Engineer: The target is a MarR family winged helix-turn-helix transcriptional regulator from Bacteroidota, possibly just one domain of it.

Target sequence: MDPLDLTHTQFVLLCALAWLSRESDRVTQVDIANQGNADRMMVSKVLRTLEEKKFITRHEHPTDTRAKTIKLTPDGEMVLQKAIICVETVDLDFFNKLGTDLTTFNSTMAALIEQNTKEI

Starting minibinder: MSPLEKFLVILRAYIRHYREKAEELGNDPDPDYRQFLADLDRWEREVAGYIEEARTRPLSPAEEAAIARDGLAIMANMRAGYAVGALKQ

Computed backbone of the complex, before any changes:
């Protein structure tokens, strides 16, 4: 069993929620799916799992009774911060040793992807 | 060296770096951790294959884009797998 399939998706969706939450206190499941460019059925399933783990909560949307807002719990914020710090530490160590600007590396990757997107 | 080849050479070194960091976690009994180490080894071989391909023949823009997308997926999976392993400590 690939240990990353379920946990990778959980990590990605927690990141999406955290990112959107910087600018809005009314993040919905649709917002998360759009941010992650992910299937809405898959997102719904993973968010249920994250709620069972107590990493997120669902609340009534203040203006749309058909929607729920999704928020990180303190436990969800803590686990995400630890995960981000771990990854950032490894990345900074690598790029400092390599002497390559991380911005240049990311720009090269972005350019290659943009080339394919224009063709689609 | 083409932009794709330059990217791939750096990506291979990046995977090796994560391989070393993952070993430092010391999660030997955990089968998920062992699978992650195996995944890192497999991803490095895949990228090495892409580098050899880029060196031996011209690649179409579609082929280059497909390889770049796979490289992005490898990076995302590598980072997520490391984070999960680190959090289990």

Analyst: Every structure and outcome here is computed, and none reflects a measured affinity.

Engineer: The first mutant changes the binder with I10→F, D39→F, A80→Y and A83→I. What do those positions touch?

Analyst: I10, in helix 1, packs on the target's F94, L98 and F105, while D39, in helix 2, has no steady partner. In helix 3, A80 meets target H8 and F11, and A83 faces the target's own A83. The predicted effect is negative, so the starting design remains the reference. F10 adds target F95 and I83 adds F11 and V87, but the pose shifts, and binder F7 and Y14 lose target F105. The extra bulk may push the helices out of place.

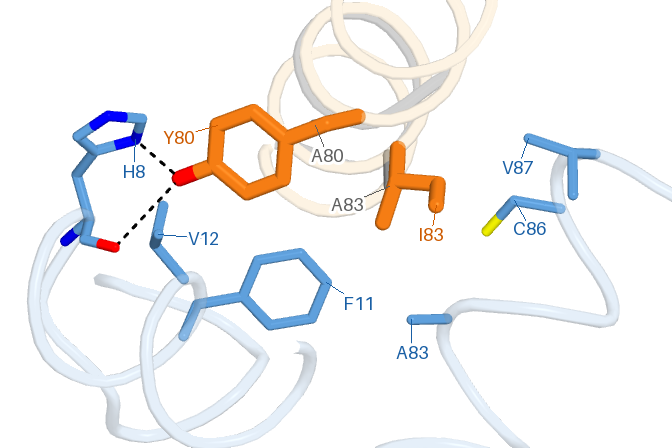
A80→Y and A83→I near target H8, F11, A83 and V87, with old side chains gray, new ones orange and target residues blue. Dashes in these pictures mark polar contacts in a single prediction; the text counts only contacts that most of the models share.

Engineer: What about D32→E, W43→Y, A68→L and L87→A?

Analyst: D32 and W43, in helix 2, have no lasting target contact. In helix 3, A68 rests on target L112 and I113, and L87 on K82 and A83. The predicted effect is neutral, and the reference stays. L68 extends to target N116 while A87 nearly lets go of its partners, so a gain and a loss may cancel.

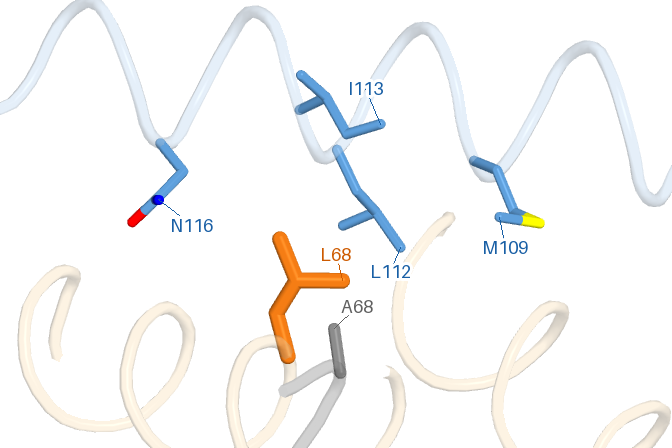
A68→L beside target M109, L112, I113 and N116.

Engineer: Next come Y14→R, H17→Y, G81→W and L87→E.

Analyst: Y14 hydrogen-bonds to target D91 and packs on F94, F95 and F105. H17 hydrogen-bonds to the target's D93 and V90 backbone. G81 has no steady partner, and L87 covers target K82 and A83. Here the predicted effect is strongly negative, and no reliable binding pose emerges. Arginine probably suits that aromatic patch poorly, though any of the swaps could contribute.

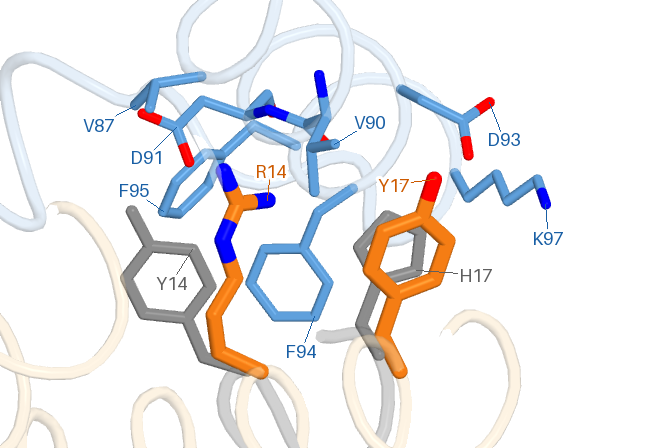
Y14→R and H17→Y laid onto the reference pose, near target V90, D91, D93, F94 and F95.

Engineer: And L11→T, Y14→P, F36→I and R69→K?

Analyst: Beside Y14's extensive contacts, the others do little: L11 grazes target F105, R69 grazes I113, and F36 has no regular partner. The mutant has a large negative predicted effect, with no dependable pose. Proline is the likeliest cause, since it removes the tyrosine's ring and hydroxyl and interrupts the helix's backbone hydrogen bonds.

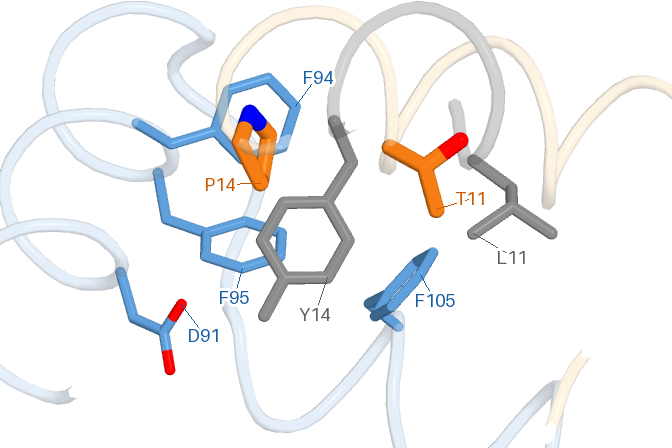
Y14→P and L11→T overlaid on the reference pose, with target D91, F94, F95 and F105.

Engineer: How does the binder take F36→L, P61→Q, R79→N and V84→L?

Analyst: R79, in helix 3, forms a salt bridge with target D91 and packs on V87. P61 and V84 only brush target E119 and T7, respectively, and F36 has no steady contact. The predicted effect is about nil, so nothing is kept. N79 holds on to V87 without the salt bridge, and binder F7 gains target T108. That bridge appears dispensable, at least in this combination.

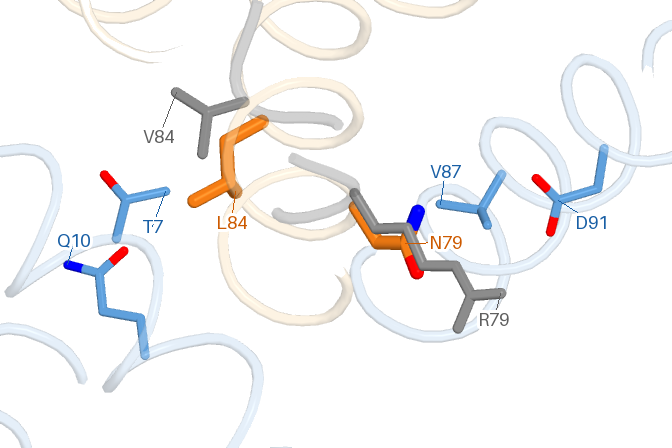
V84→L and R79→N near target T7, Q10, V87 and D91.

Engineer: Suppose we take Y18→I, F36→P and A83→E.

Analyst: Y18, in helix 1, packs on target V90 and hydrogen-bonds to D91. F36 has no steady contact, and binder A83 meets target A83. The predicted effect is sharply negative, leaving the pose uncertain. Each swap has a plausible cost: isoleucine cannot make the hydrogen bond, proline may distort helix 2, and glutamate brings charge to a largely nonpolar spot.

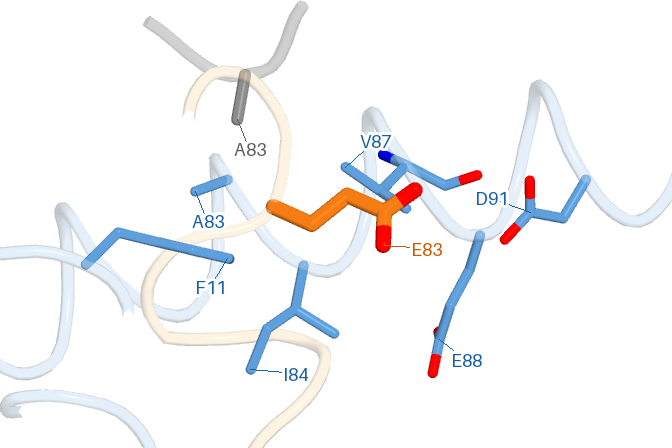
A83→E placed on the reference pose, near target F11, A83, V87 and E88.

Engineer: What happens with I10→F, L72→E and G81→K?

Analyst: I10 lies against target F94, L98 and F105, and L72, in helix 3, against M109 and I113. G81 has no stable partner. Overall, the predicted effect is neutral, and the reference stands. F10 adds target F95, K81 reaches H8, and E72 loses its contacts. The pose shifts and binder F7 and Y14 leave target F105, as in the first mutant, which suggests F10 drives that movement. The contacts don't explain why the losses cost so little.

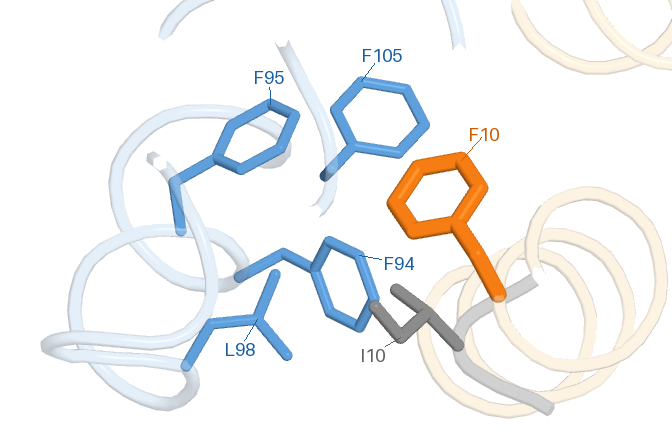
I10→F among target F94, F95, L98 and F105.

Engineer: Now Q35→W, R69→N and R79→Y.

Analyst: Q35, in helix 2, has no steady partner, R69 skims target I113, and R79 touches V87 and pairs with D91. This gives a negative predicted effect. N69 hydrogen-bonds to target N116, but Y79 cannot form the salt bridge, and binder A65 and M75 lose target N116 and F105, respectively. Since the N79 mutant tolerates losing the bridge, looser packing along helix 3 may matter more.

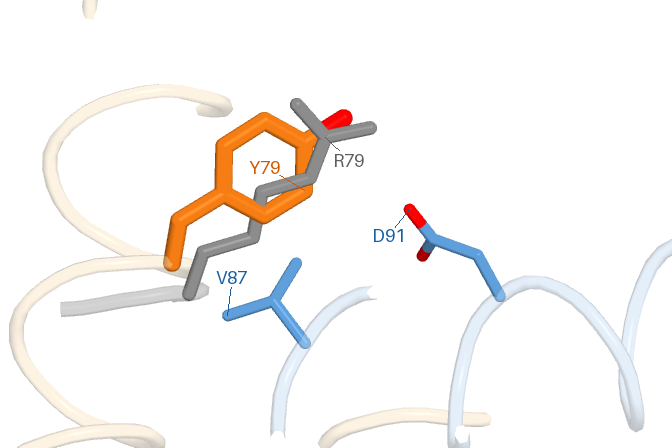
R79→Y beside target V87 and D91.

Engineer: Where do D39→A, A62→F and A83→T lead?

Analyst: Only A83 has a steady contact, with the target's A83. The predicted effect comes out negative. T83 adds target F11, and the other two still lack partners, so the contacts offer no clear cause. Isoleucine, glutamate and threonine at binder position 83 all appear in poorer mutants, hinting that it prefers alanine.

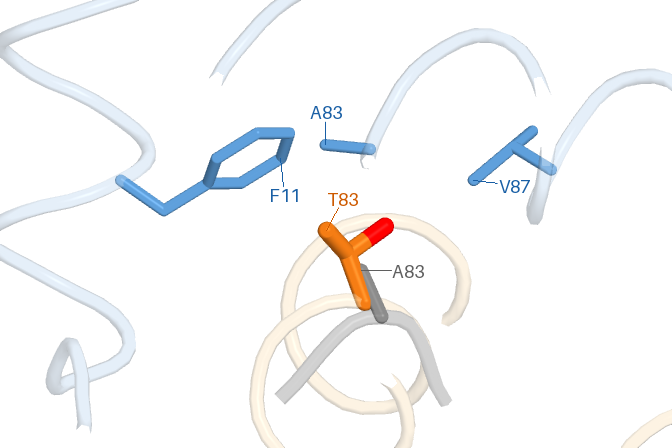
A83→T near target F11, A83 and V87.

Engineer: Consider I10→L, E64→Y and A80→S.

Analyst: I10 contacts target F94, L98 and F105, and A80 contacts H8 and F11. E64, in helix 3, has no steady partner. The predicted effect is positive, and this mutant becomes the reference. L10 keeps target F94 and F105, Y64 packs on N116, and S80 adds a hydrogen bond to H8. Binder L87 and K88 also gain target F11 and D5, respectively. Serine plausibly supplies a polar partner with little added bulk, though the credit cannot be divided.

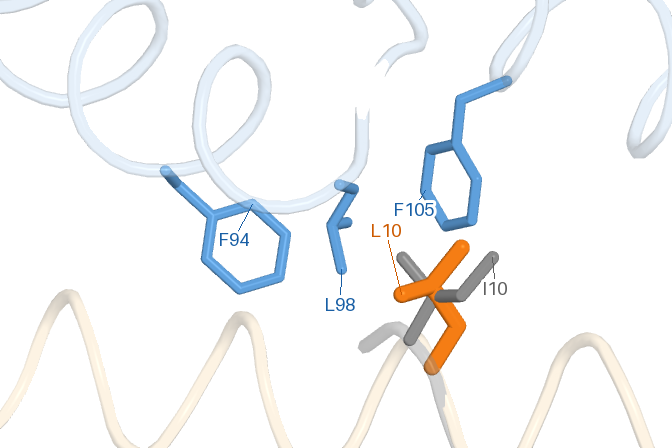
I10→L beside target F94, L98 and F105.

Engineer: From there, what about P3→K, A65→L, L72→M and M75→I?

Analyst: In this reference, P3 just brushes target L112, and A65 brushes N116 and T117. L72 packs on target I113, while M75 has no steady contact. The swaps have a positive predicted effect, and all carry forward into a new reference. K3 remains peripheral, but L65 packs on target I113, M72 on M109 and I113, and I75 on F105 and M109. Helix 3 probably fits this hydrophobic stretch more closely.

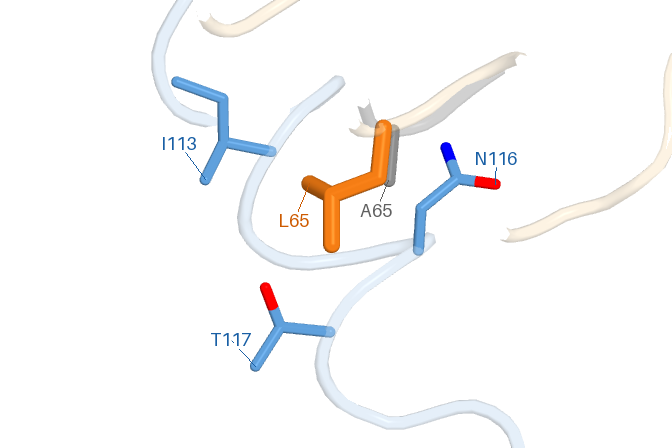
A65→L near target I113, N116 and T117.

Engineer: Then L65→W, R79→S and S80→I?

Analyst: L65 sits on target I113, R79 engages V87 and D91, and S80 packs on F11 and hydrogen-bonds to H8. The predicted effect is negative by a wide margin. W65 trades target I113 for N116 and I120, the salt bridge and the H8 hydrogen bond vanish, and binder I75 loses target F105. Bulk at 65 and 80 may unseat helix 3 at both ends.

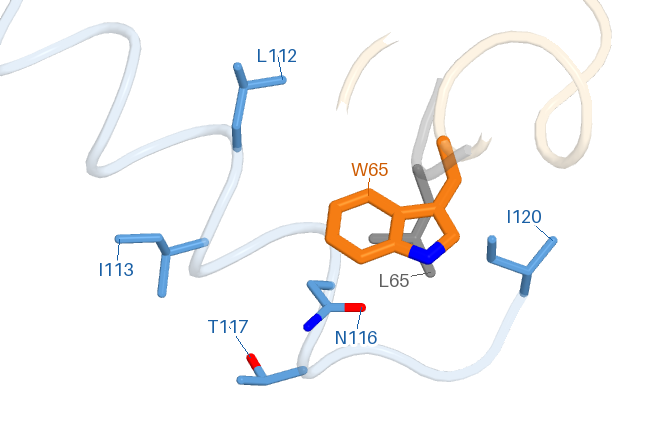
L65→W beside target L112, I113, N116, T117 and I120.

Engineer: How about Y14→H, K21→L, I75→R and R79→K?

Analyst: Y14 bonds to target D91 and packs into the phenylalanine patch. K21, in helix 1, touches target V90 and forms a salt bridge with D93. I75 covers target F105 and M109, and R79 pairs with D91. A strongly negative predicted effect follows, without a trustworthy pose. Histidine may be too short to replace tyrosine, leucine cannot pair with aspartate, and R75 puts charge against a hydrophobic surface.

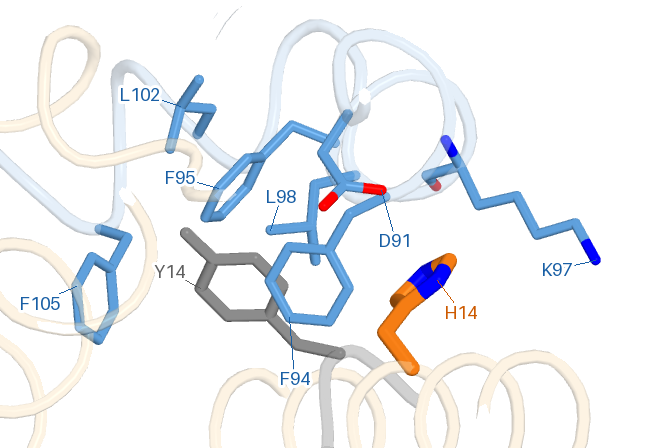
Y14→H superimposed on the reference pose, near target D91, F94, F95 and F105.

Engineer: What do F7→Y, K21→R and L65→V do?

Analyst: F7, in helix 1, packs on target F105, M109 and L112. K21 meets target V90 and D93, and L65 meets I113. The predicted effect is essentially neutral, so the reference holds. Y7 keeps target F105 and M109, R21 loses the salt bridge, and V65 touches I113 and N116. These conservative swaps seem to preserve enough packing to offset the losses.

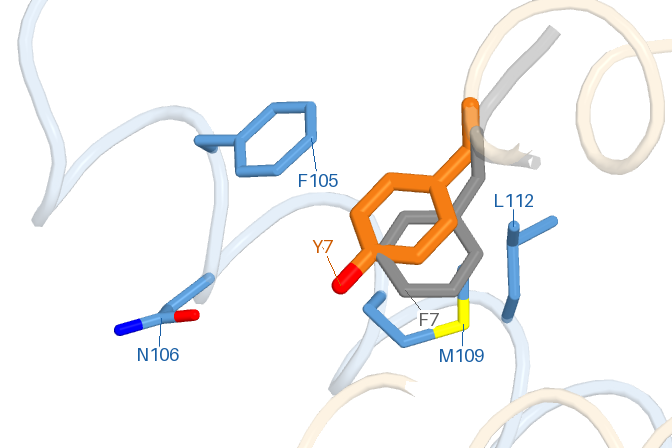
F7→Y near target F105, N106, M109 and L112.

Engineer: Take F7→L, K21→A, R79→L and K88→R.

Analyst: F7 rests on target F105, M109 and L112. K21 and R79 form salt bridges with target D93 and D91, respectively, while K88 lightly touches D5 and L6. The predicted effect is heavily negative, and the binder has no convincing pose. Other mutants tolerate losing either bridge, but removing both may leave these aspartates poorly compensated.

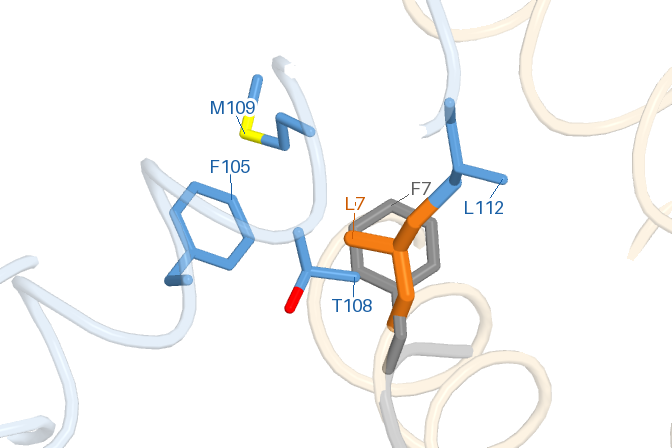
F7→L laid onto the reference pose, with target F105, T108, M109 and L112.

Engineer: And F7→L with Y18→A, A68→R and I75→V?

Analyst: F7 and I75 share target F105 and M109, Y18 holds V90 and D91, and A68 grazes I113. For this set the predicted effect is large and negative, with no reliable pose. Alanine removes Y18's ring and hydrogen bond, and R68 brings charge toward nonpolar residues. Either could be responsible, and the role of L7 remains unclear.

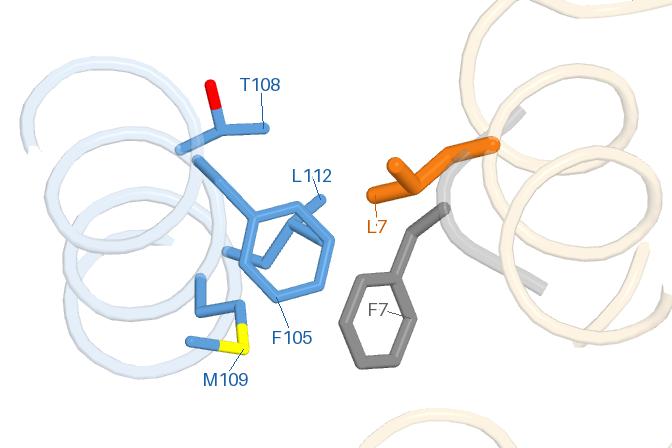
F7→L overlaid on the reference pose, beside target F105, T108, M109 and L112.

Engineer: What about F7→L with Y64→E and A68→L?

Analyst: F7 contacts target F105, M109 and L112, Y64 packs on N116, and A68 only skims I113. The predicted effect is positive, making this the new reference. L7 packs on target F105, T108 and M109, the restored E64 hydrogen-bonds to N116, and L68 covers L112 and I113. L68 may take over the spot on L112 that F7 vacates. Leucine is evidently acceptable at 7, so the two preceding mutants probably suffer from their other swaps.

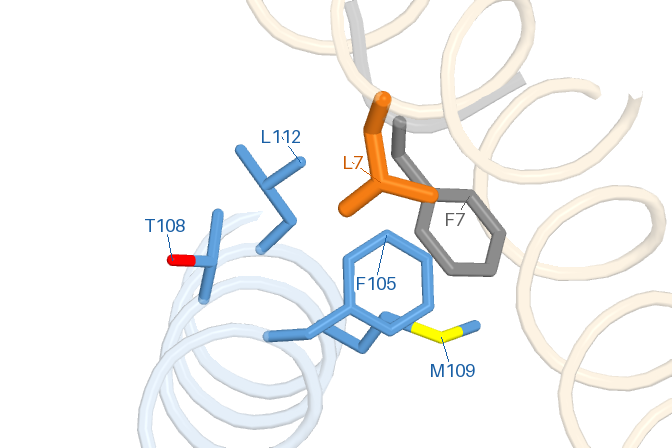
F7→L against target F105, T108, M109 and L112.

Engineer: Which design is best overall?

Analyst: That last one, with a confidently modelled interface and predicted binding far better than the start's. It carries P3→K, F7→L, I10→L, A65→L, A68→L, L72→M, M75→I and A80→S.

Final sequence: MSKLEKLLVLLRAYIRHYREKAEELGNDPDPDYRQFLADLDRWEREVAGYIEEARTRPLSPAEELAILRDGMAIIANMRSGYAVGALKQ

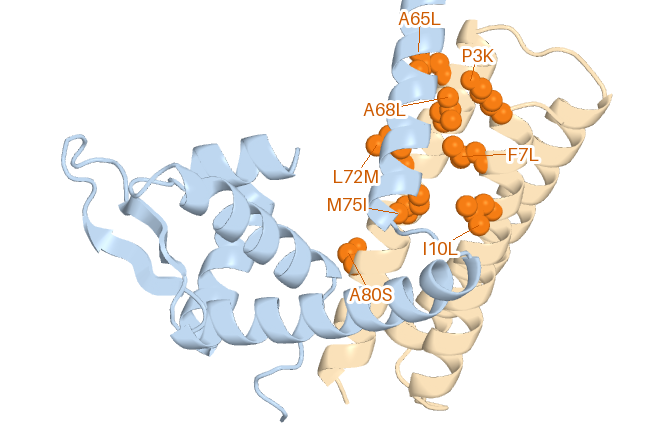
The final complex, with the target pale blue, the binder pale orange and side chains that differ from the start as orange spheres.

Engineer: So what does this target want from a binder?

Analyst: The predictions favor helices 1 and 3 laid along its hydrophobic surface, with polar partners at the edges. On helix 1, keep Y14 and Y18, which combine ring packing with hydrogen bonds to target D91, and H17 against target V90 and F94. Medium-sized nonpolar side chains at binder 7, 10, 65, 68, 72 and 75 suit the stretch from target F94 to I113. Binder 80 and 83 seem best kept small, with serine at 80 bonding to target H8, while E64 can bond to target N116.

Keep at least one of the salt bridges from binder K21 and R79 to target D93 and D91. Avoid replacing either tyrosine, putting proline inside a helix, crowding 80 or 83, or placing arginine at 68 or 75. These preferences are inferred from combined swaps, so none is established on its own.